The target was Protein C10, from Endopterygota.

Target sequence: MSYLTNFTNETGKSILVDILKTINLAENSQKITEAKAIAGKEMIAMMQYVFPIVMQIQIDVIKNYGFAANREGLC

Starting minibinder sequence: SESELKKYITRVAPFAMGIIAFVEVLAQDVEELSPKEAKKRLRFLIFLLKIIIRILKKALKKMPSKGAEELLEIAEETKEELEEEKEEKNN

Computed backbone of the complex, before any changes:
């Protein structure tokens, strides 16, 4: 039994599980695989090509948990 | 107290979750690397985890949070797993 199967919504584990599940959807997994191929083996390149994709997915997921609501007040 | 919760939600938690997710993504194919390249990647991923562990511990001192405690536990367990994997590459 994996740690991913016991999470509930609105906890840190639950949100992270949703991020990882979204990353593993076929469309996103393919984008990440292609970015890894471009980056090669170097971590600087992974930060350049892979990290932005992961961060965008994470941003999209956490909007559903209220994180985006605080940006409206930053004017 | 409300200000610290808002800071956690907008800054600390997203950063920690993003780094953990990135670490998991890059760990997926470590076994496809030579032992030398695998150790280099594992050292980098362990370093990232050490950073967010320190940040989460500081956040928990200011604002106890079940979510932050869970992220810290995941980060520490992930770090231990990567450290074991790295040691296995030393022969």
């Amino acid at each position: 039994m994996s740690y991913l199967t016991n999470f509930t919504n609105e906890t840190g584990k639950s949100i992270l599980v949703d991020i990882l599940k979204t990353i593993n959807l076929a469309e996103n997994s393919q984008k990440i695989t292609e970015a890894k191929a471009i980056a090669g083996k170097e971590m600087i390149a992974m930060m350049q090509y892979v990290f932005p994709i992961v961060m965008q997915i994470q941003i999209d997921v956490i909007k559903n948990y209220g994180f985006a609501a605080n940006r409206e007040g930053l004017c | 107290s409300e200000s610290e919760l808002k800071k956690y939600i907008t800054r600390v938690a997203p950063f920690a979750m993003g780094i953990i997710a990135f670490v998991e993504v890059l760990a997926q194919d470590v076994e496809e690397l030579s032992p030398k390249e695998a150790k280099k990647r594992l050292r980098f991923l362990i370093f990232l985890l050490k950073i967010i562990i320190r940040i989460l511990k500081k956040a928990l001192k200011k604002m106890p949070s079940k979510g932050a405690e869970e992220l810290l536990e995941i980060a520490e367990e992930t770090k231990e797993e990567l450290e074991e994997e790295k040691e296995e590459k030393n022969n």

All structures and binding outcomes described here were computed rather than measured.

The first mutant carried leucine in place of Met17, in binder helix 1, and for predicted binding the change was inconsequential. Methionine had rested against the target's Ile15, Ile19 and Ile62, whereas leucine met its Gln58. The binder shifted, and helix 3 lost contacts with target Gly12 and Leu16. The starting design remained the parent.

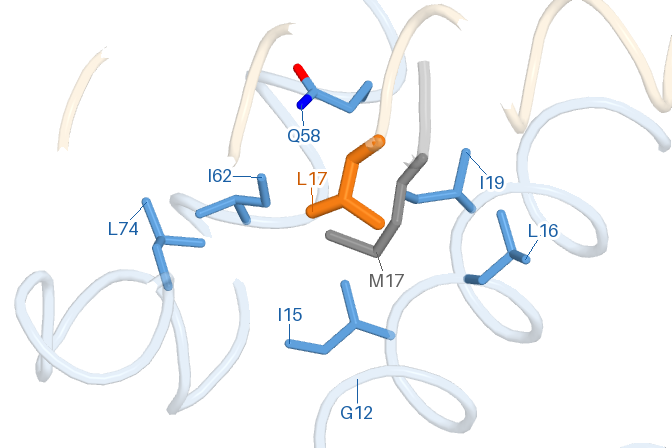
Leucine (orange) in place of Met17 (gray), with target residues including Ile15, Ile19, Gln58 and Ile62 in blue. Dashes in these pictures mark polar contacts in a single prediction; the description keeps to bonds found in a majority of the models.

Incorporating threonine in place of Phe22, alanine in place of Glu24 and asparagine in place of Asp29, all in helix 1, was not expected to alter affinity. Threonine kept the target's Met47 and Phe51 but lost Met46, Val50 and Val54. Alanine scarcely reached target Leu20, and asparagine replaced the salt bridge to target Lys36 with a hydrogen bond. New contacts, from binder Gly18 to target Gln58 and binder Leu48 to target Met47, may have offset the losses. The parent was kept.

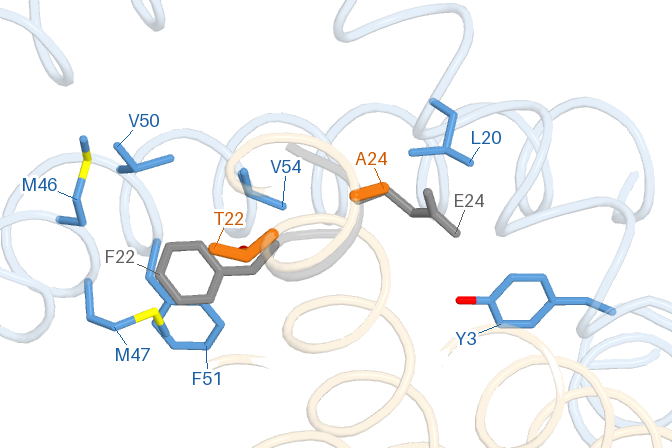
Threonine in place of Phe22 and alanine in place of Glu24, with target Leu20, Met47 and Phe51.

Applied together, leucine in place of Met17, aspartate in place of Glu37 and lysine in place of Pro64 were predicted to be beneficial for binding. Leucine now nestled among the target's Phe7, Ile15, Leu16, Ile19 and Gln58. In helix 2, aspartate added a salt bridge to the existing contact with target Lys41. The loop lysine grazed target Asn9, and nearby binder Gly67 gained a backbone hydrogen bond with target Thr8. Leucine alone had been neutral, so the gain probably required at least one of its companions. This mutant became the parent.

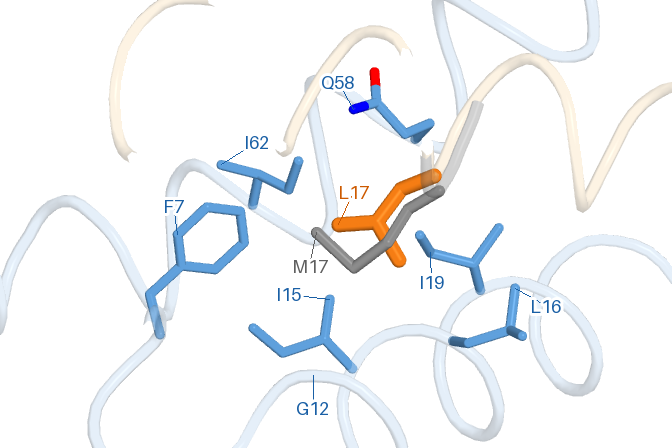
Leucine in place of Met17, with target Phe7, Ile15, Leu16, Ile19 and Gln58.

With alanine in place of Ile20, glutamate in place of Arg41 and threonine in place of Glu70, one in each helix, the modelled interaction suffered. Alanine gave up most of the packing against target Leu16, while glutamate still met target Met43. Threonine lost Glu70's packing and hydrogen bond to the backbone of target Lys13. The shortened side chains at 20 and 70 were plausible causes, though neither was isolated.

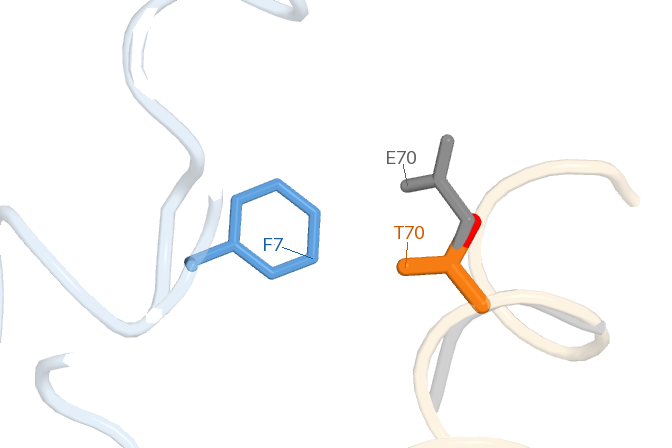
Threonine in place of Glu70, with the old binder laid onto the new pose and target Phe7 drawn.

For the mutant with valine in place of Ile9, tyrosine in place of Pro14 and isoleucine in place of Asp29, all in helix 1, predicted affinity was far lower than the parent's. Valine lost touch with target Phe7 and Thr8, and binder Ser65 and Gly67 lost their hydrogen bonds to that threonine. Tyrosine preserved proline's contacts. Isoleucine lay against target Lys36 but, being uncharged, could not keep the salt bridge.

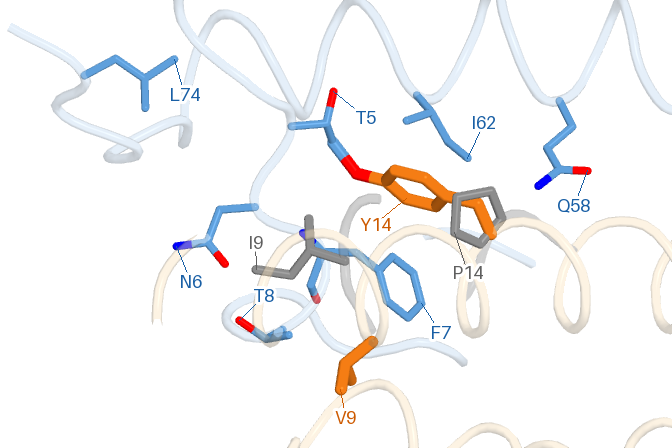
Tyrosine in place of Pro14 and valine in place of Ile9, with target Phe7, Thr8, Gln58 and Ile62.

The outcome of leucine in place of Gly18, in helix 1, was a predicted gain in binding. Glycine had only skimmed the target's Phe51, Val54, Met55 and Gln58. Leucine packed against the hydrophobic members of that group, and its backbone hydrogen-bonded to Gln58. Covering this nonpolar patch likely outweighed binder Ile19's lost contact with target Phe51. This mutant became the parent.

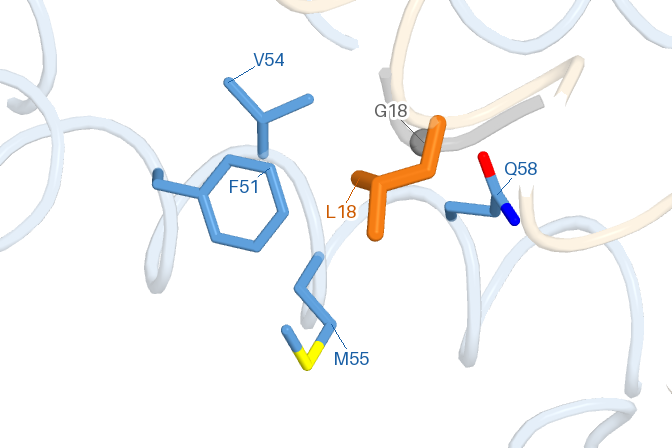
Leucine in place of Gly18, with target Phe51, Val54, Met55 and Gln58.

For computed binding, aspartate in place of Lys66, in helix 3, was inconsequential. Both side chains merely brushed target Asn9, which may be why reversing the charge mattered little. The change was not kept.

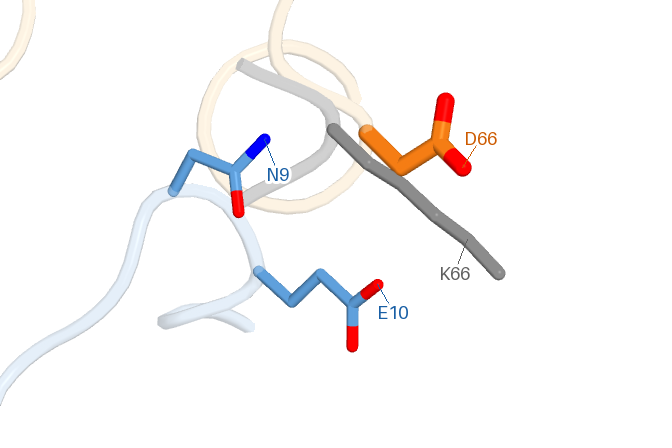
Aspartate in place of Lys66, with target Asn9 and Glu10.

Incorporating leucine in place of Arg11, glutamate in place of Gln28 and alanine in place of Lys66 left predicted affinity about the same. Binder positions 11 and 66 had little or no target contact before or after. In helix 1, glutamate exchanged a hydrogen bond to target Asn24 for a salt bridge with target Lys36, apparently an even trade. The parent stayed.

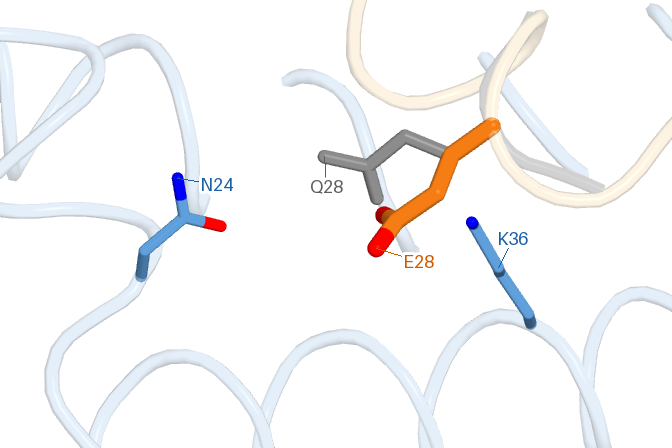
Glutamate in place of Gln28, with target Asn24 and Lys36.

Applied alone, leucine in place of Phe22 was predicted to be detrimental to binding. The ring had spanned the target's Met46, Met47, Val50 and Phe51, while leucine reached only Met47 and Phe51. The salt bridge from binder Lys40 to target Glu42 also disappeared. This parent seemed to need the ring's breadth, although threonine had been tolerated in the starting design, where other changes and new contacts accompanied it.

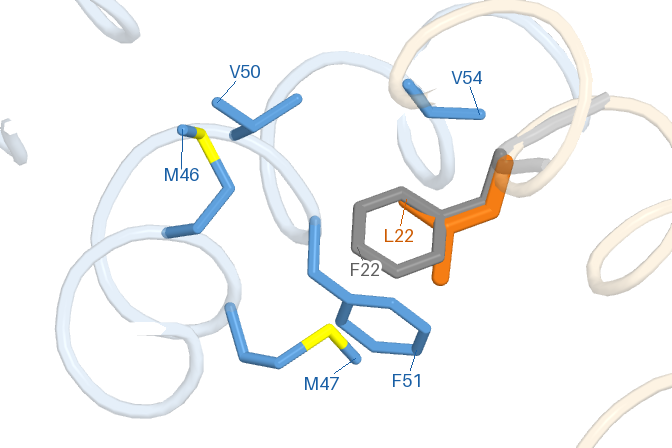
Leucine in place of Phe22, with target Met46, Met47, Val50 and Phe51.

With histidine in place of Gly67, in helix 3, the modelled interaction was essentially unaffected. Glycine had lightly touched the target from Thr8 to Gly12, and histidine settled against Gly12. There appeared to be room for a side chain but little to gain, and the parent was retained.

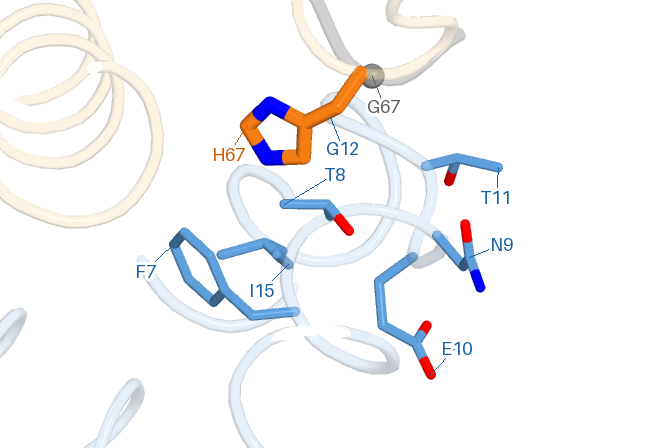
Histidine in place of Gly67, with target Thr8 through Gly12.

With leucine in place of Phe22, asparagine in place of Val25 and glutamine in place of Asp29, predicted affinity was far lower than the parent's. The mutant could not be placed reliably on the target, so its contacts were unknown. In the parent, Val25 had packed against target Ile23 and Asp29 had paired with target Lys36. Removing that hydrophobicity and charge may have compounded the loss of the ring.

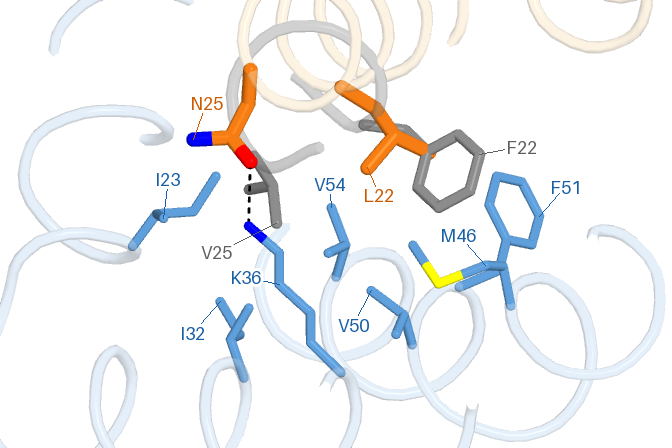
Leucine in place of Phe22 and asparagine in place of Val25, with target Ile23, Lys36, Met46 and Phe51.

The outcome of histidine in place of Pro14, glutamine in place of Phe22 and phenylalanine in place of Ile74 was a large predicted loss of binding. Histidine added contacts with target Phe7 and Ile62, but polar glutamine held only Phe51 of the target patch that the ring had covered. In helix 3, phenylalanine kept target Leu16 and lost Lys13. The uncovered patch was a likely contributor, though the effects could not be separated.

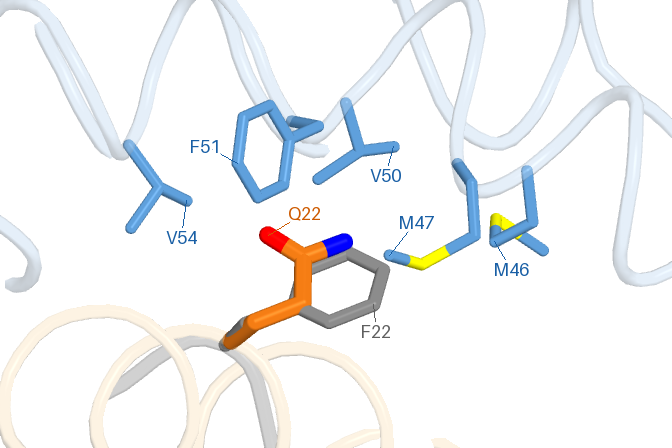
Glutamine in place of Phe22, with target Met46, Met47, Val50 and Phe51.

Applied to the parent, isoleucine in place of Leu17, leucine in place of Phe22 and isoleucine in place of Ser65 were predicted to be strongly detrimental. Binder residue 17 exchanged target Ile19 for Gly12, residue 22 again lost target Met46 and Val50, and loop residue 65 stayed peripheral. Helix 3 also lost its hydrogen bond to target Lys13 and its packing against Gly12. The drop exceeded that from Leu22 alone, suggesting that the other changes added to the cost.

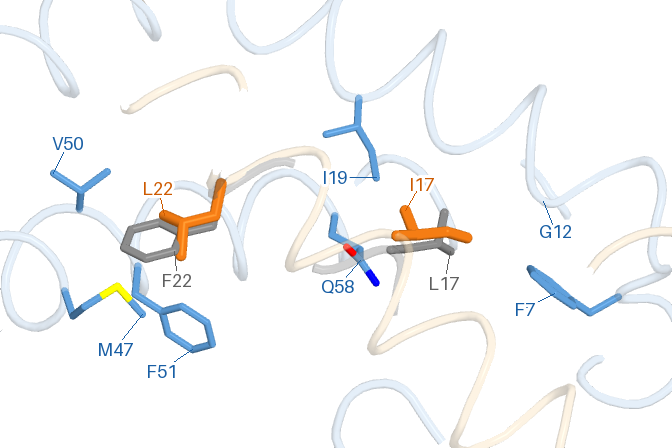
Isoleucine in place of Leu17 and leucine in place of Phe22, with target Gly12, Ile19, Met47 and Phe51.

With glutamine in place of Tyr8, lysine in place of Phe22 and asparagine in place of Leu71, the modelled interaction suffered badly, and no dependable binding arrangement emerged. In the parent, Tyr8 had hardly reached target Thr8, and Leu71 had leaned on target Gly12. Lysine would have brought a charge to the nonpolar patch under binder Phe22, a plausible but unisolated cause.

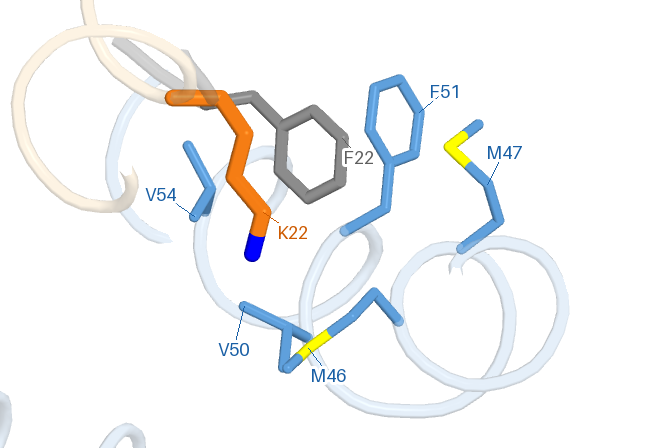
Lysine in place of Phe22, laid onto the parent's pose, with target Met46, Met47, Val50 and Phe51.

For histidine in place of Phe44, in helix 2, predicted affinity was similar to the parent's. The more polar ring kept target Met43 and let go of Met47. Binder Leu26 gained contact with that same Met43, perhaps compensating. The change was not carried forward.

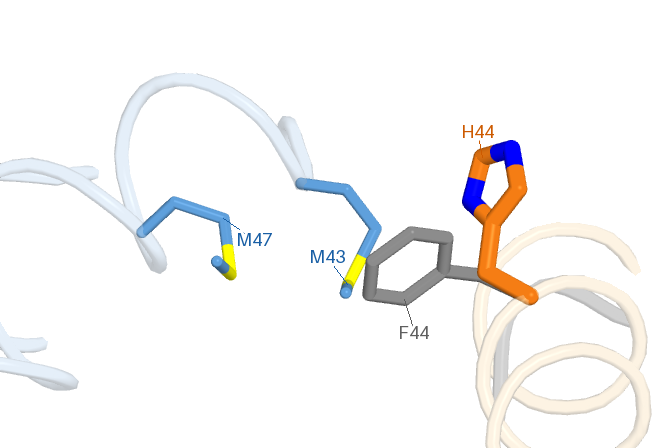
Histidine in place of Phe44, with target Met43 and Met47.

The outcome of glutamine in place of Arg41 was no real change in predicted binding. Glutamine lay against target Met43 as arginine had, suggesting that this contact needed no positive charge. Binder Gln28 lost its hydrogen bond to target Asn24 at no evident cost. The parent stayed.

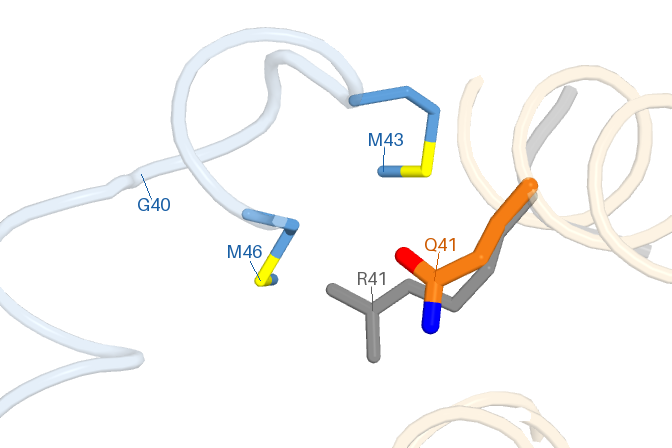
Glutamine in place of Arg41, with target Gly40, Met43 and Met46.

For predicted binding, aspartate in place of Ala13, in helix 1, made little difference. Neither residue held a lasting target contact. The binder shifted, bringing its Leu17 and Leu18 against target Gln58 and its Ile19 against target Phe51, and the contacts did not explain why this gave no benefit. The change was set aside.

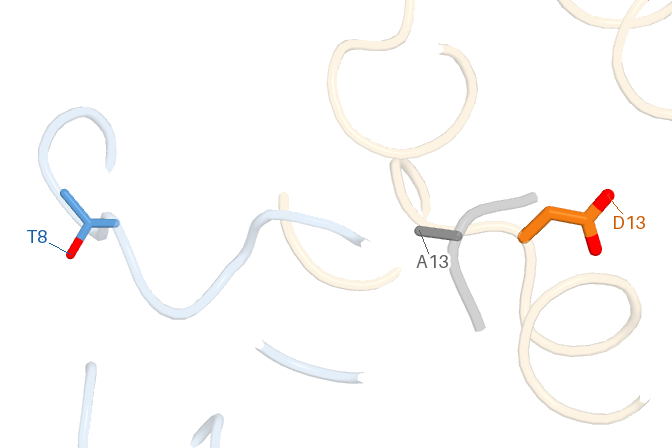
Aspartate in place of Ala13, with target Thr8.

Incorporating histidine in place of Ser65 was not expected to alter affinity. Serine had only grazed target Thr8 and Asn9, whereas histidine packed against Thr8 and hydrogen-bonded to its backbone. Such a bond from a loop may do little more than replace one to water. The parent was kept.

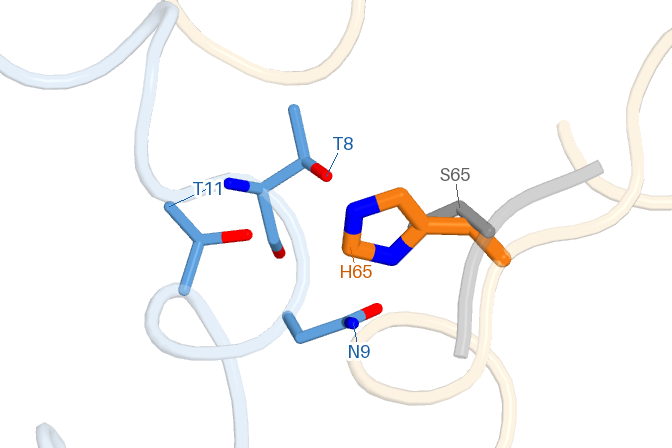
Histidine in place of Ser65, with target Thr8, Asn9 and Thr11.

The best design overall carried leucine in place of both Met17 and Gly18, aspartate in place of Glu37 and lysine in place of Pro64. It was predicted to bind far better than the starting design, with a confidently modelled interface.

Final sequence: SESELKKYITRVAPFALLIIAFVEVLAQDVEELSPKDAKKRLRFLIFLLKIIIRILKKALKKMKSKGAEELLEIAEETKEELEEEKEEKNN

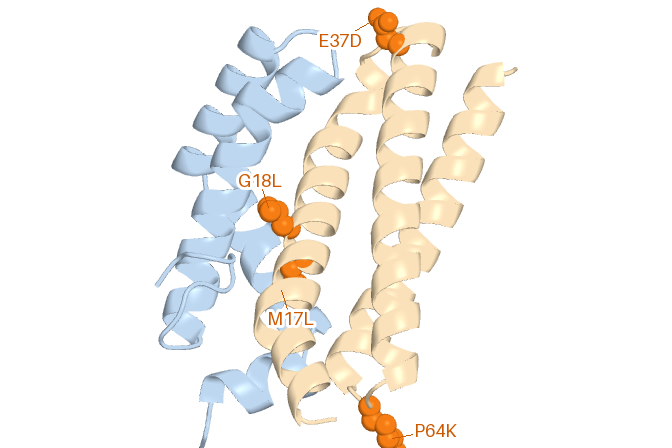
The final complex, with the target pale blue, the binder pale orange and the side chains that differ from the start as orange spheres.

The predictions favored a hydrophobic face on binder helix 1: leucine at 17 against target Ile15, Leu16 and Ile19, leucine at 18 against target Phe51, Val54 and Met55, and phenylalanine at 22 across target Met46, Met47, Val50 and Phe51. Single changes supported the choices at 18 and 22, while Leu17 was adopted only in combination. Grouped changes also suggested keeping the binder's Ile9, Ile20, Val25, Leu71 and Ile74 nonpolar. Around this core they favored acidic side chains, with binder Asp29 and Asp37 paired to target Lys36 and Lys41, and binder Glu70 reaching the backbone of target Lys13. Binder positions 13, 44 and 65 to 67 tolerated single substitutions without gain, as did 41. The main things to avoid were a smaller or polar residue at 22 once Leu18 was present, and combinations that stripped away hydrophobic packing and acidic contacts together.